# Designing a nanobody against ribosomal protein uL22c

The target is the large ribosomal subunit protein uL22c from Nitzschia.

Target sequence: MMTQQYYKAIIKYVKMSPLKIRRVINQIRGCSYENALMIIRFLPYRATKPIWKLINSAVANAVYQKKLDKKKLFITQIFVNEGPKLKKLRFRAKGKTNKVLKPTSHITIALKEQI

Starting nanobody, numbered sequentially along the chain: QVQLVESGGGLVQAGGSLRLSCVVSGSISSNYIMGWYRQAPGKQRELVAAISNRGDTYYVDSVKGRFTISKDNAKKTVYLQMNSLKPEDTADYFCNLREFGYRSTQVWGQGTQVTVSS

Structure prediction before any mutation:
Amino acid sequence: MMTQQYYKAIIKYVKMSPLKIRRVINQIRGCSYENALMIIRFLPYRATKPIWKLINSAVANAVYQKKLDKKKLFITQIFVNEGPKLKKLRFRAKGKTNKVLKPTSHITIALKEQI
Amino acid sequence: QVQLVESGGGLVQAGGSLRLSCVVSGSISSNYIMGWYRQAPGKQRELVAAISNRGDTYYVDSVKGRFTISKDNAKKTVYLQMNSLKPEDTADYFCNLREFGYRSTQVWGQGTQVTVSS
């Protein structure tokens, strides 16, 4: 495949572990845009929200910038990488604090038109 | 092992109605999506409508307002009521079951033909 129009997008610093993200993106990898929206709408996981945002933003940009046909789009790649962990202080009795590490994730999506 | 059996297809004139049924045999998990897909000759199979175990529904734009998906838990059956049928609705219609949880699985029915004549 020498020349193909496709669109890539990334959302960074999602405040959620890669494991929680993977349980959702594994269900939609390779799906059409409409199938992916349907699946995400019904999955009971918190990770659906940032992934829904990513998909809709990526599709809107693909249509606007690349003039791709929304009805023909499918998800050729979707994956998550670990982002930096954020340190957060948790206050305890007697003036003491604990440090808690909060995971972050970077989610990458690639869309193509199906022929 | 889960099996899906569709029925209710046939020949109908434009503007007419049909009701498709999909009967589920076997045990299914508490988290699932059932859906209707269609495939016209020479085309890829496409989503038409879906319903979750909780009863939430999803429709593609081309069928909104004309098709209604529903289920009867006691009969383990999912229905697709198709009204105001158009020739472009002509296709093989397939029932699909997706189960979620520890592992995701997917099962297809054999299909039922719908032909809409002008």
């Amino acid at each position: 495949m020498m020349t193909q129009q496709y669109y890539k997008a990334i959302i960074k610093y999602v405040k959620m572990s890669p494991l929680k993200i993977r349980r959702v993106i594994n269900q939609i990898r390779g799906c059409s845009y409409e199938n992916a929206l349907m699946i995400i709408r019904f999955l009971p996981y918190r990770a659906t929200k940032p992934i829904w945002k990513l998909i809709n933003s990526a599709v809107a940009n693909a249509v606007y910038q690349k003039k791709l046909d929304k009805k023909k789009l499918f998800i050729t790649q979707i994956f998550v990488n670990e982002g930096p962990k954020l340190k957060k202080l948790r206050f305890r009795a007697k003036g003491k604090t604990n440090k808690v590490l909060k995971p972050t994730s970077h989610i990458t999506i690639a869309l193509k038109e199906q022929i | 092992q889960v099996q899906l059996v569709e029925s209710g297809g046939g020949l109908v004139q434009a503007g007419g109605s049909l009701r498709l049924s999909c009967v589920v045999s076997g045990s299914i998990s508490s988290n699932y999506i059932m859906g209707w897909y269609r495939q016209a000759p020479g085309k890829q199979r496409e989503l038409v409508a879906a319903i979750s175990n909780r009863g939430d529904t999803y429709y593609v734009d081309s069928v909104k307002g004309r098709f209604t998906i529903s289920k009867d838990n006691a009969k383990k059956t999912v229905y697709l009521q198709m009204n105001s049928l158009k020739p472009e609705d002509t296709a093989d219609y397939f029932c699909n079951l997706r189960e979620f949880g520890y592992r995701s699985t997917q099962v297809w029915g054999q299909g039922t033909q719908v032909t809409v004549s002008s």

All structures and outcomes here are model predictions, and none comes from an experiment.

## CDR1 and the start of CDR2

Step 1. Does the binder gain or lose predicted affinity with N31R, in CDR1?

Result: Neither; predicted affinity is about unchanged. Asn31 has no stable contact with the target. The longer Arg31 reaches target Pro44, but the binder's Phe100 loses touch with target Ile39, and the two changes may cancel. The starting sequence remains the working design.

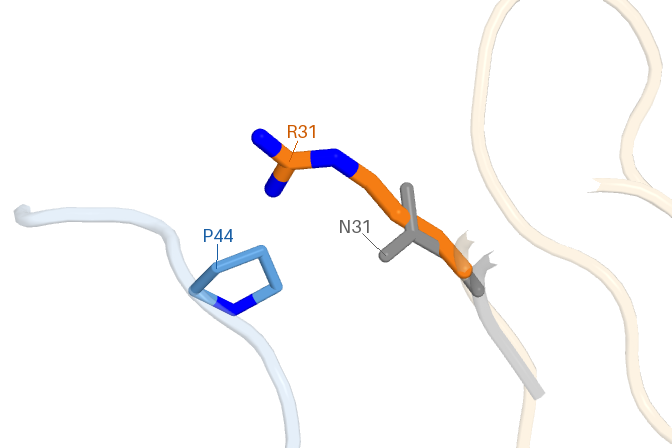
N31R near target Pro44, with the old side chain gray, the new one orange and the target's residues blue. In every panel, a dashed line is a polar contact in that particular model; the text goes by what most predictions agree on, which may be fewer bonds.

Step 2. Suppose A50F were present in CDR2. Would the nanobody be a poorer binder?

Result: Yes, a far poorer one in the prediction. Ala50 rests against target Met38, whereas the Phe50 variant has no reliable bound pose. A rigid aromatic ring probably needs more room than this spot offers.

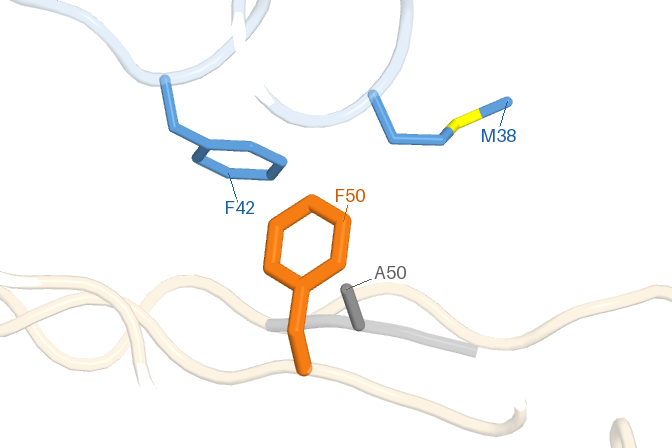
A50F beside target Met38 and Phe42.

Step 3. Does a variant with A50M outperform the working design?

Result: No, it is predicted to underperform. Met50 extends beyond target Met38 to Ile39 and Phe42, and new contacts appear elsewhere, including a hydrogen bond from the binder's Arg98 to the backbone of target Gln27. However, the binder's Ile33, Tyr58 and Val60 lose their packing against target Met38, Phe42 and Glu34, respectively. Even a flexible side chain seems to crowd its neighbors here, so Ala50 stays.

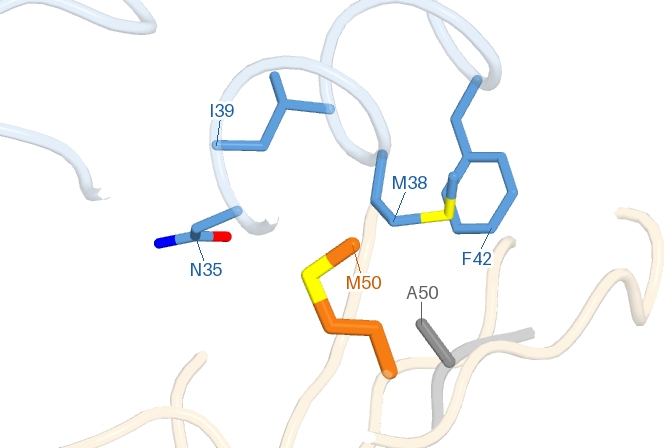
A50M among target Asn35, Met38, Ile39 and Phe42.

## Positions 33 and 98 and the CDR3 loop

Step 4. What effect does R98E, in CDR3, have on affinity?

Result: Predicted affinity falls sharply. Arg98 lies against target Ile39, and with glutamate the model cannot place the binder with confidence. The mutation both shortens the side chain and reverses its charge, and either could be responsible.

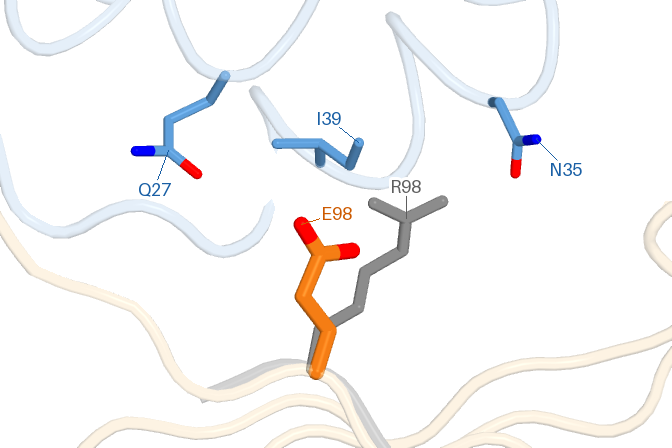
R98E, laid onto the working design's pose, near target Gln27, Asn35 and Ile39.

Step 5. Do I33L in CDR1 and R98K together tend to improve or spoil binding?

Result: They spoil predicted binding badly. Lys98 keeps the positive charge and the contact with target Ile39. Ile33 touches target Met38 and Phe42, but Leu33 retains only Phe42. The binder's Val60 and Phe100 also let go of target Glu34 and Ile39, while its Ser104 picks up Gln27. These conservative swaps seem to loosen the fit, though their effects cannot be separated.

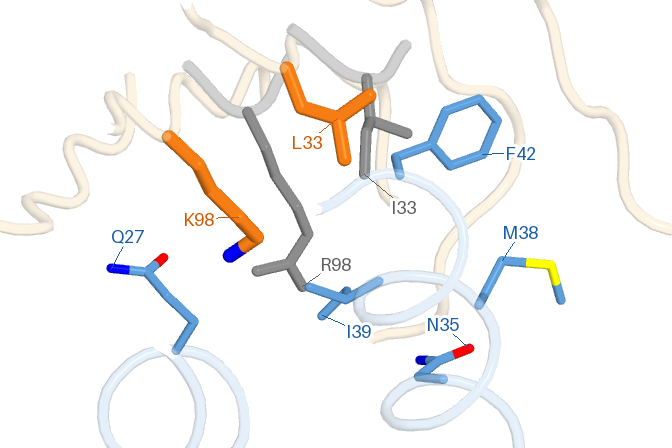
I33L and R98K with target Gln27, Asn35, Met38, Ile39 and Phe42.

Step 6. Does the binder gain or lose affinity when I33L is paired with G101I in CDR3?

Result: It loses predicted affinity. This time Leu33 keeps both target Met38 and Phe42, and Ile101 only grazes target Tyr45, as glycine does. The binder's Arg98 gains hydrogen bonds to target Gln27, but its Tyr58 comes away from Phe42 and its Phe100 from Ile39. Leu33, shared with step 5, is a suspect, but it is never tested alone.

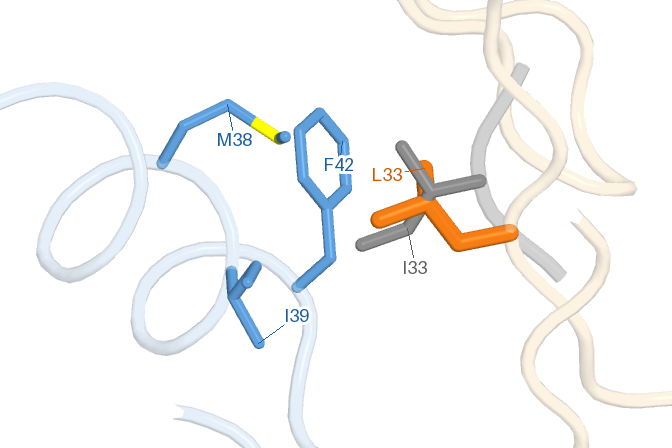
I33L against target Met38, Ile39 and Phe42.

Step 7. Suppose I33V and R98E were both present. Would binding be poorer?

Result: Yes, it is expected to be much poorer. No dependable pose remains in place of the one where Ile33 meets target Met38 and Phe42 and Arg98 meets Ile39. R98E does this alone, so we learn only that the smaller valine does not rescue it.

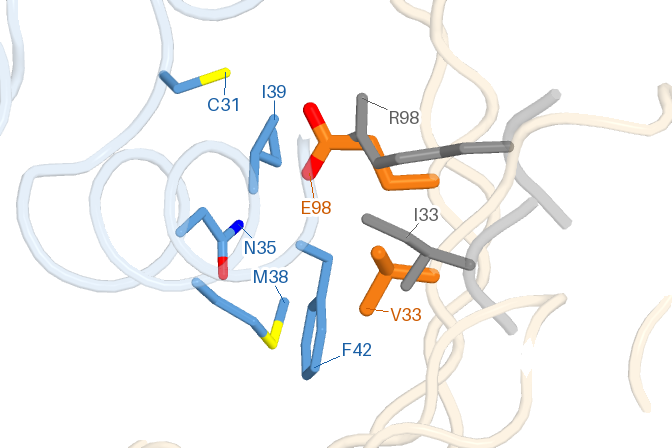
I33V and R98E near target Cys31, Asn35, Met38, Ile39 and Phe42.

## CDR2 and CDR3 around target Phe42 and Gln27

Step 8. Does a variant with S52D in CDR2 and F100L, G101L and Y102W in CDR3 outperform the working design?

Result: Yes, it is predicted to outperform it. Asp52 sits on target Phe42 as serine does, and the binder's Ala50 now touches that ring too. Leu100 gives up Phe100's packing against target Gln27, Ile39 and Leu43, merely brushing Gln27 and Leu43. In exchange, the backbone of Leu101 hydrogen-bonds to target Gln27, and Trp102 comes just within reach of it, where tyrosine has no lasting contact.

CDR3 may be settling into a better position, but no single mutation can take the credit. All four enter the working design.

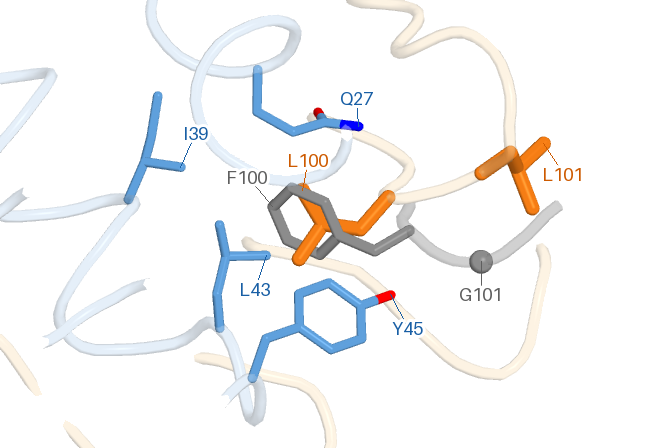
F100L and G101L near target Gln27, Ile39, Leu43 and Tyr45.

Step 9. How do A50P and D56P in CDR2, with R98N and S104G in CDR3, affect affinity?

Result: Predicted affinity drops steeply, and the model finds no convincing pose. In the working design, Ala50 touches target Met38 and Phe42, Asp56 touches Phe42, Arg98 touches Ile39, and Ser104 skims Gln27. Proline could distort the strand at position 50, and asparagine lacks arginine's reach, but the cause is not isolated.

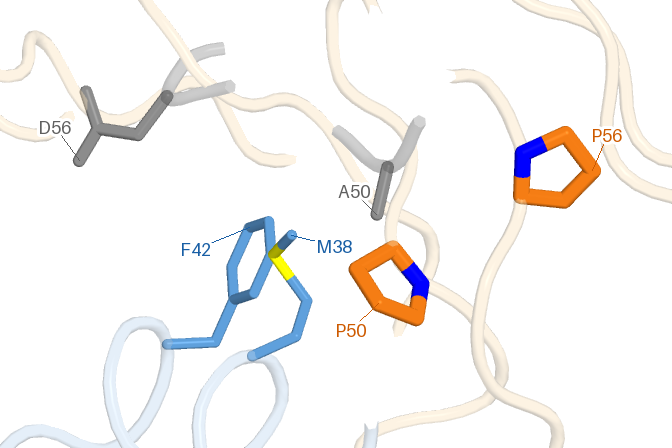
A50P and D56P beside target Met38 and Phe42.

Step 10. Do I33Y and L101V tend to improve or spoil binding?

Result: They are predicted to spoil it severely. Ile33 now touches target Met38, Ile39 and Phe42, and Tyr33 loses Ile39. Val101 drops Leu101's backbone hydrogen bond to target Gln27. The binder's Arg98 also leaves Ile39, and its Tyr58 loses a hydrogen bond to target Glu34, which ends up near the like-charged binder Glu46. A bulky ring at 33 or an altered loop at 101 could each upset the fit.

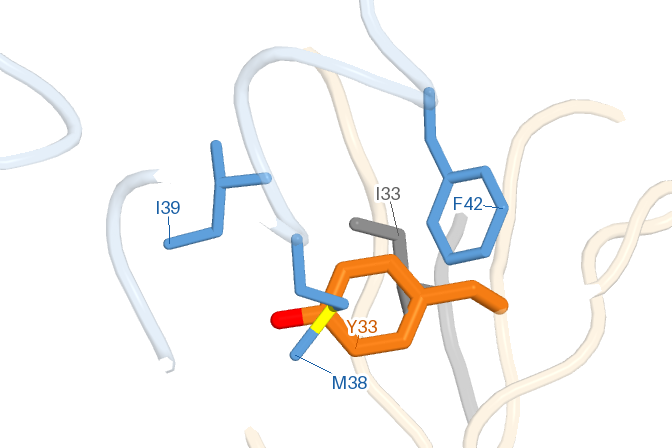
I33Y against target Met38, Ile39 and Phe42.

Step 11. Does the binder gain or lose affinity with D52H and L101F?

Result: Neither, according to the prediction. His52 keeps the contact with target Phe42. Phe101 preserves the backbone hydrogen bond to target Gln27 and adds packing against Gln27, Leu43 and Tyr45. The extra contact brings no net benefit, and the working design keeps Asp52 and Leu101.

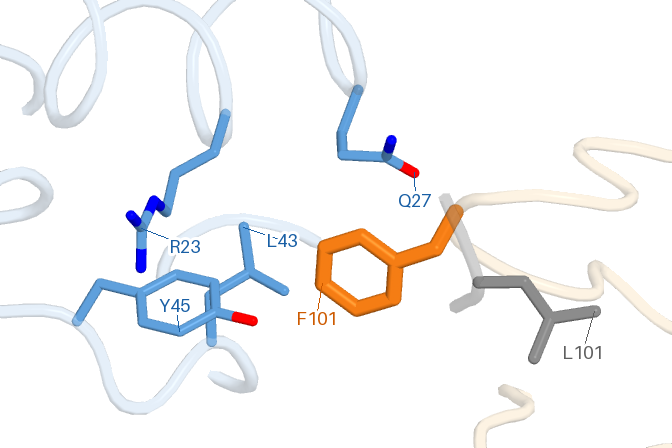
L101F among target Arg23, Gln27, Leu43 and Tyr45.

Step 12. Suppose D56P were the only mutation. Would the nanobody be a poorer binder?

Result: Yes, a poorer one in the model. Pro56 lies against target Phe42 just as Asp56 does, so the contacts do not explain the loss.

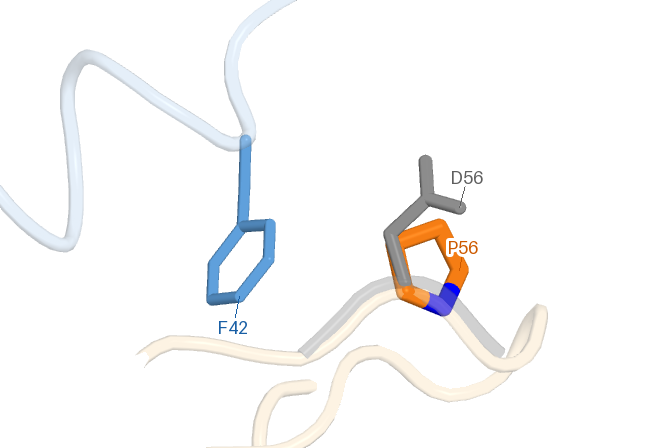
D56P beside target Phe42.

Step 13. Does D56P together with S104P outperform the working design?

Result: Yes, the pair is predicted to bind better. Pro56 stays on target Phe42, while Pro104 nestles against target Asn26 and Gln27, where serine only skims Gln27. The binder's Trp102 now packs against target Leu19 and Arg23, and its Arg54 hydrogen-bonds to the backbone of Phe42.

Only S104P separates this variant from step 12, so it accounts for the turnaround, at least alongside Pro56. Proline restricts the backbone and may hold CDR3 in a shape that suits this helical surface. Both mutations carry forward.

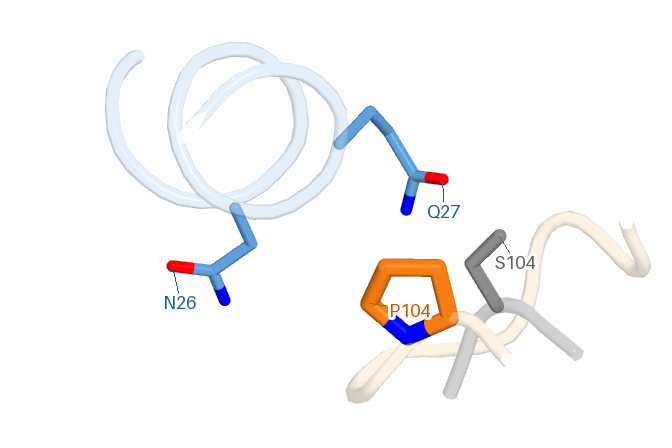
S104P against target Asn26 and Gln27.

## Position 31, CDR2 and CDR3

Step 14. What effect does N31R have on affinity in the present working design?

Result: Predicted affinity increases. Asn31 still has no stable partner, whereas Arg31 lightly touches target Phe42 and Leu43. Such faint contact hardly explains the gain. The same mutation is neutral in step 1, so its value appears to depend on the surrounding loops. Arg31 joins the working design.

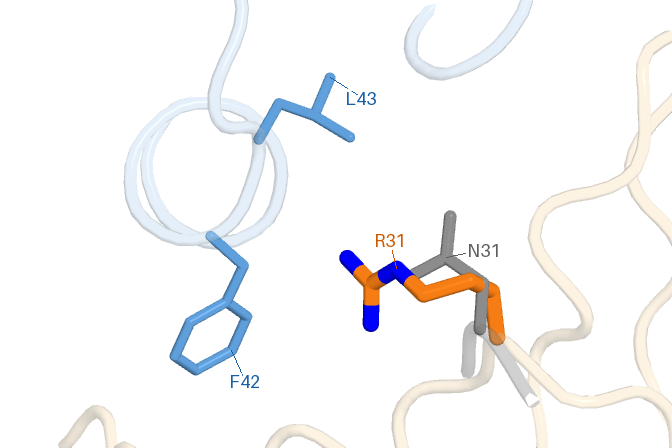
N31R near target Phe42 and Leu43.

Step 15. Do R31I, D52Y, Y58S and P104T tend to improve or spoil binding?

Result: Together they spoil predicted binding. In CDR2, Tyr58 hydrogen-bonds to target Glu34 and covers Glu34, Met38, Arg41 and Phe42, while the small Ser58 reaches only Met38. Ile31 has no lasting contact, and Thr104 keeps target Gln27 but loses Asn26. Tyr52 stays on Phe42 and adds a hydrogen bond to the backbone of Met38.

The pose shifts, taking the binder's Ile33 off target Met38, Ile39 and Phe42 and bringing its Asp61 near the like-charged Glu34. New backbone hydrogen bonds apparently cannot replace the lost hydrophobic packing.

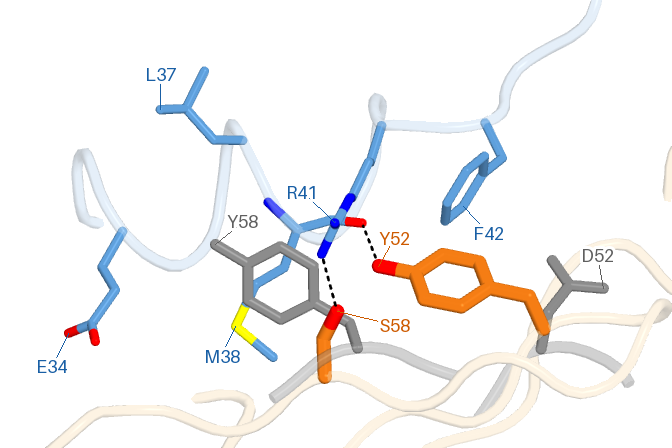
Y58S and D52Y with target Glu34, Leu37, Met38, Arg41 and Phe42.

Step 16. Does the binder gain or lose affinity with D52E, Y58T, L100Q and P104L?

Result: It loses a great deal of predicted affinity, and its pose becomes uncertain. The mutations remove Tyr58's broad aromatic contact and alter the residues lying on target Phe42 (Asp52), Gln27 (Leu100), and Asn26 and Gln27 (Pro104). Any of these changes could contribute.

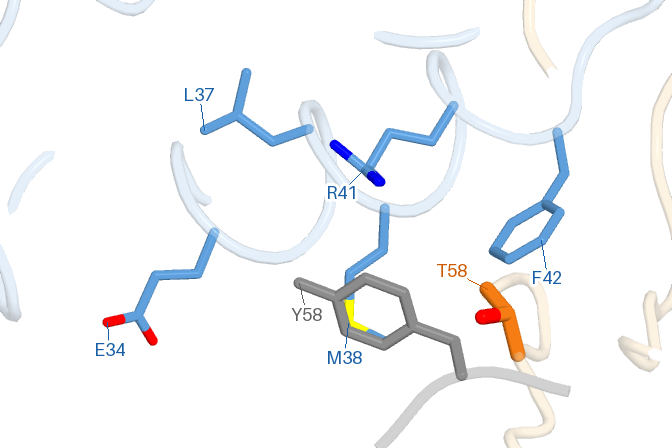
Y58T near target Glu34, Leu37, Met38, Arg41 and Phe42.

Step 17. Suppose E99R were present in CDR3. Would binding be poorer?

Result: No, it is predicted to be about as good as before. Neither Glu99 nor Arg99 holds a contact with the target, which probably explains why this charge reversal is tolerated when the one next door is not. Glu99 stays.

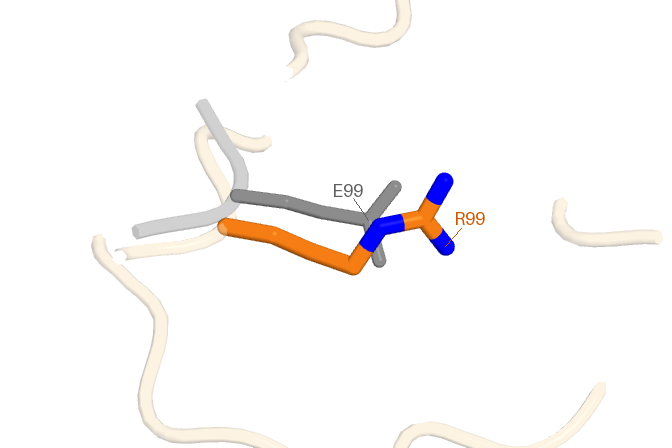
E99R, with no target residue close enough to be drawn.

Step 18. Does a variant with D52E and P104K outperform the working design?

Result: No, it is predicted to fall far short, with no trustworthy pose. Glutamate lengthens the side chain that meets target Phe42, and lysine replaces the rigid proline at target Asn26 and Gln27, near the positively charged Arg22 and Arg23. Step 16 also combines Glu52 with the loss of Pro104, so the two remain entangled.

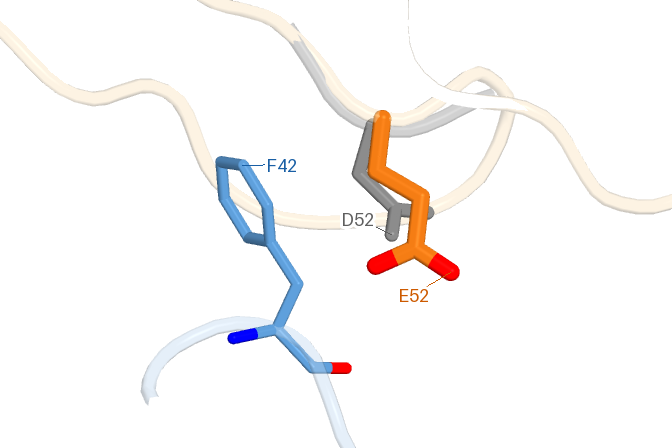
D52E, laid onto the working design's pose, beside target Phe42.

## The whole interface

The best design is the one from step 14, carrying N31R, S52D, D56P, F100L, G101L, Y102W and S104P. It has a confidently modelled interface and is predicted to bind far better than the starting nanobody.

Final sequence: QVQLVESGGGLVQAGGSLRLSCVVSGSISSRYIMGWYRQAPGKQRELVAAIDNRGPTYYVDSVKGRFTISKDNAKKTVYLQMNSLKPEDTADYFCNLRELLWRPTQVWGQGTQVTVSS

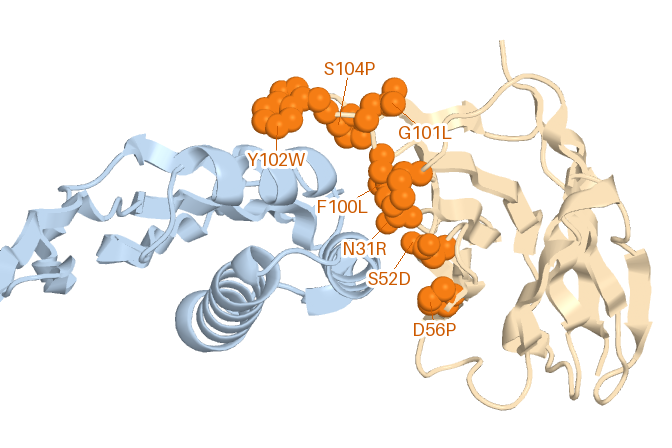
The final complex, with the target pale blue, the binder pale orange and the side chains that differ from the start as orange spheres.

What does this target want from a binder?

The predictions favor a close fit around the helical patch of target Met38, Ile39 and Phe42. The binder supplies a small Ala50, a branched hydrophobic Ile33, a long Arg98 and an aromatic Tyr58, whose hydrogen bond reaches target Glu34. Its Asp52, Arg54 and Pro56 surround Phe42, although Pro56 appears in an improved design only alongside Pro104. From the framework, Tyr37 hydrogen-bonds to target Asn35 and Gln44 to the backbone of target Ile115.

On the neighboring surface, the predictions favor a CDR3 with leucine or phenylalanine at 101 offering its backbone to target Gln27, a rigid Pro104 against Asn26 and Gln27, and the broad ring of Trp102 across Leu19, Arg22 and Arg23. Arg31 helps in this setting, while position 99 accepts either charge.

The predictions argue against bulk at binder position 50 and glutamate at 98. Replacing Ile33, Tyr58 or Pro104, or putting glutamate at 52, also looks risky, though that evidence comes only from combined mutations. Added contacts are no guarantee of a predicted gain, especially when they displace the packing around target Met38 and Phe42.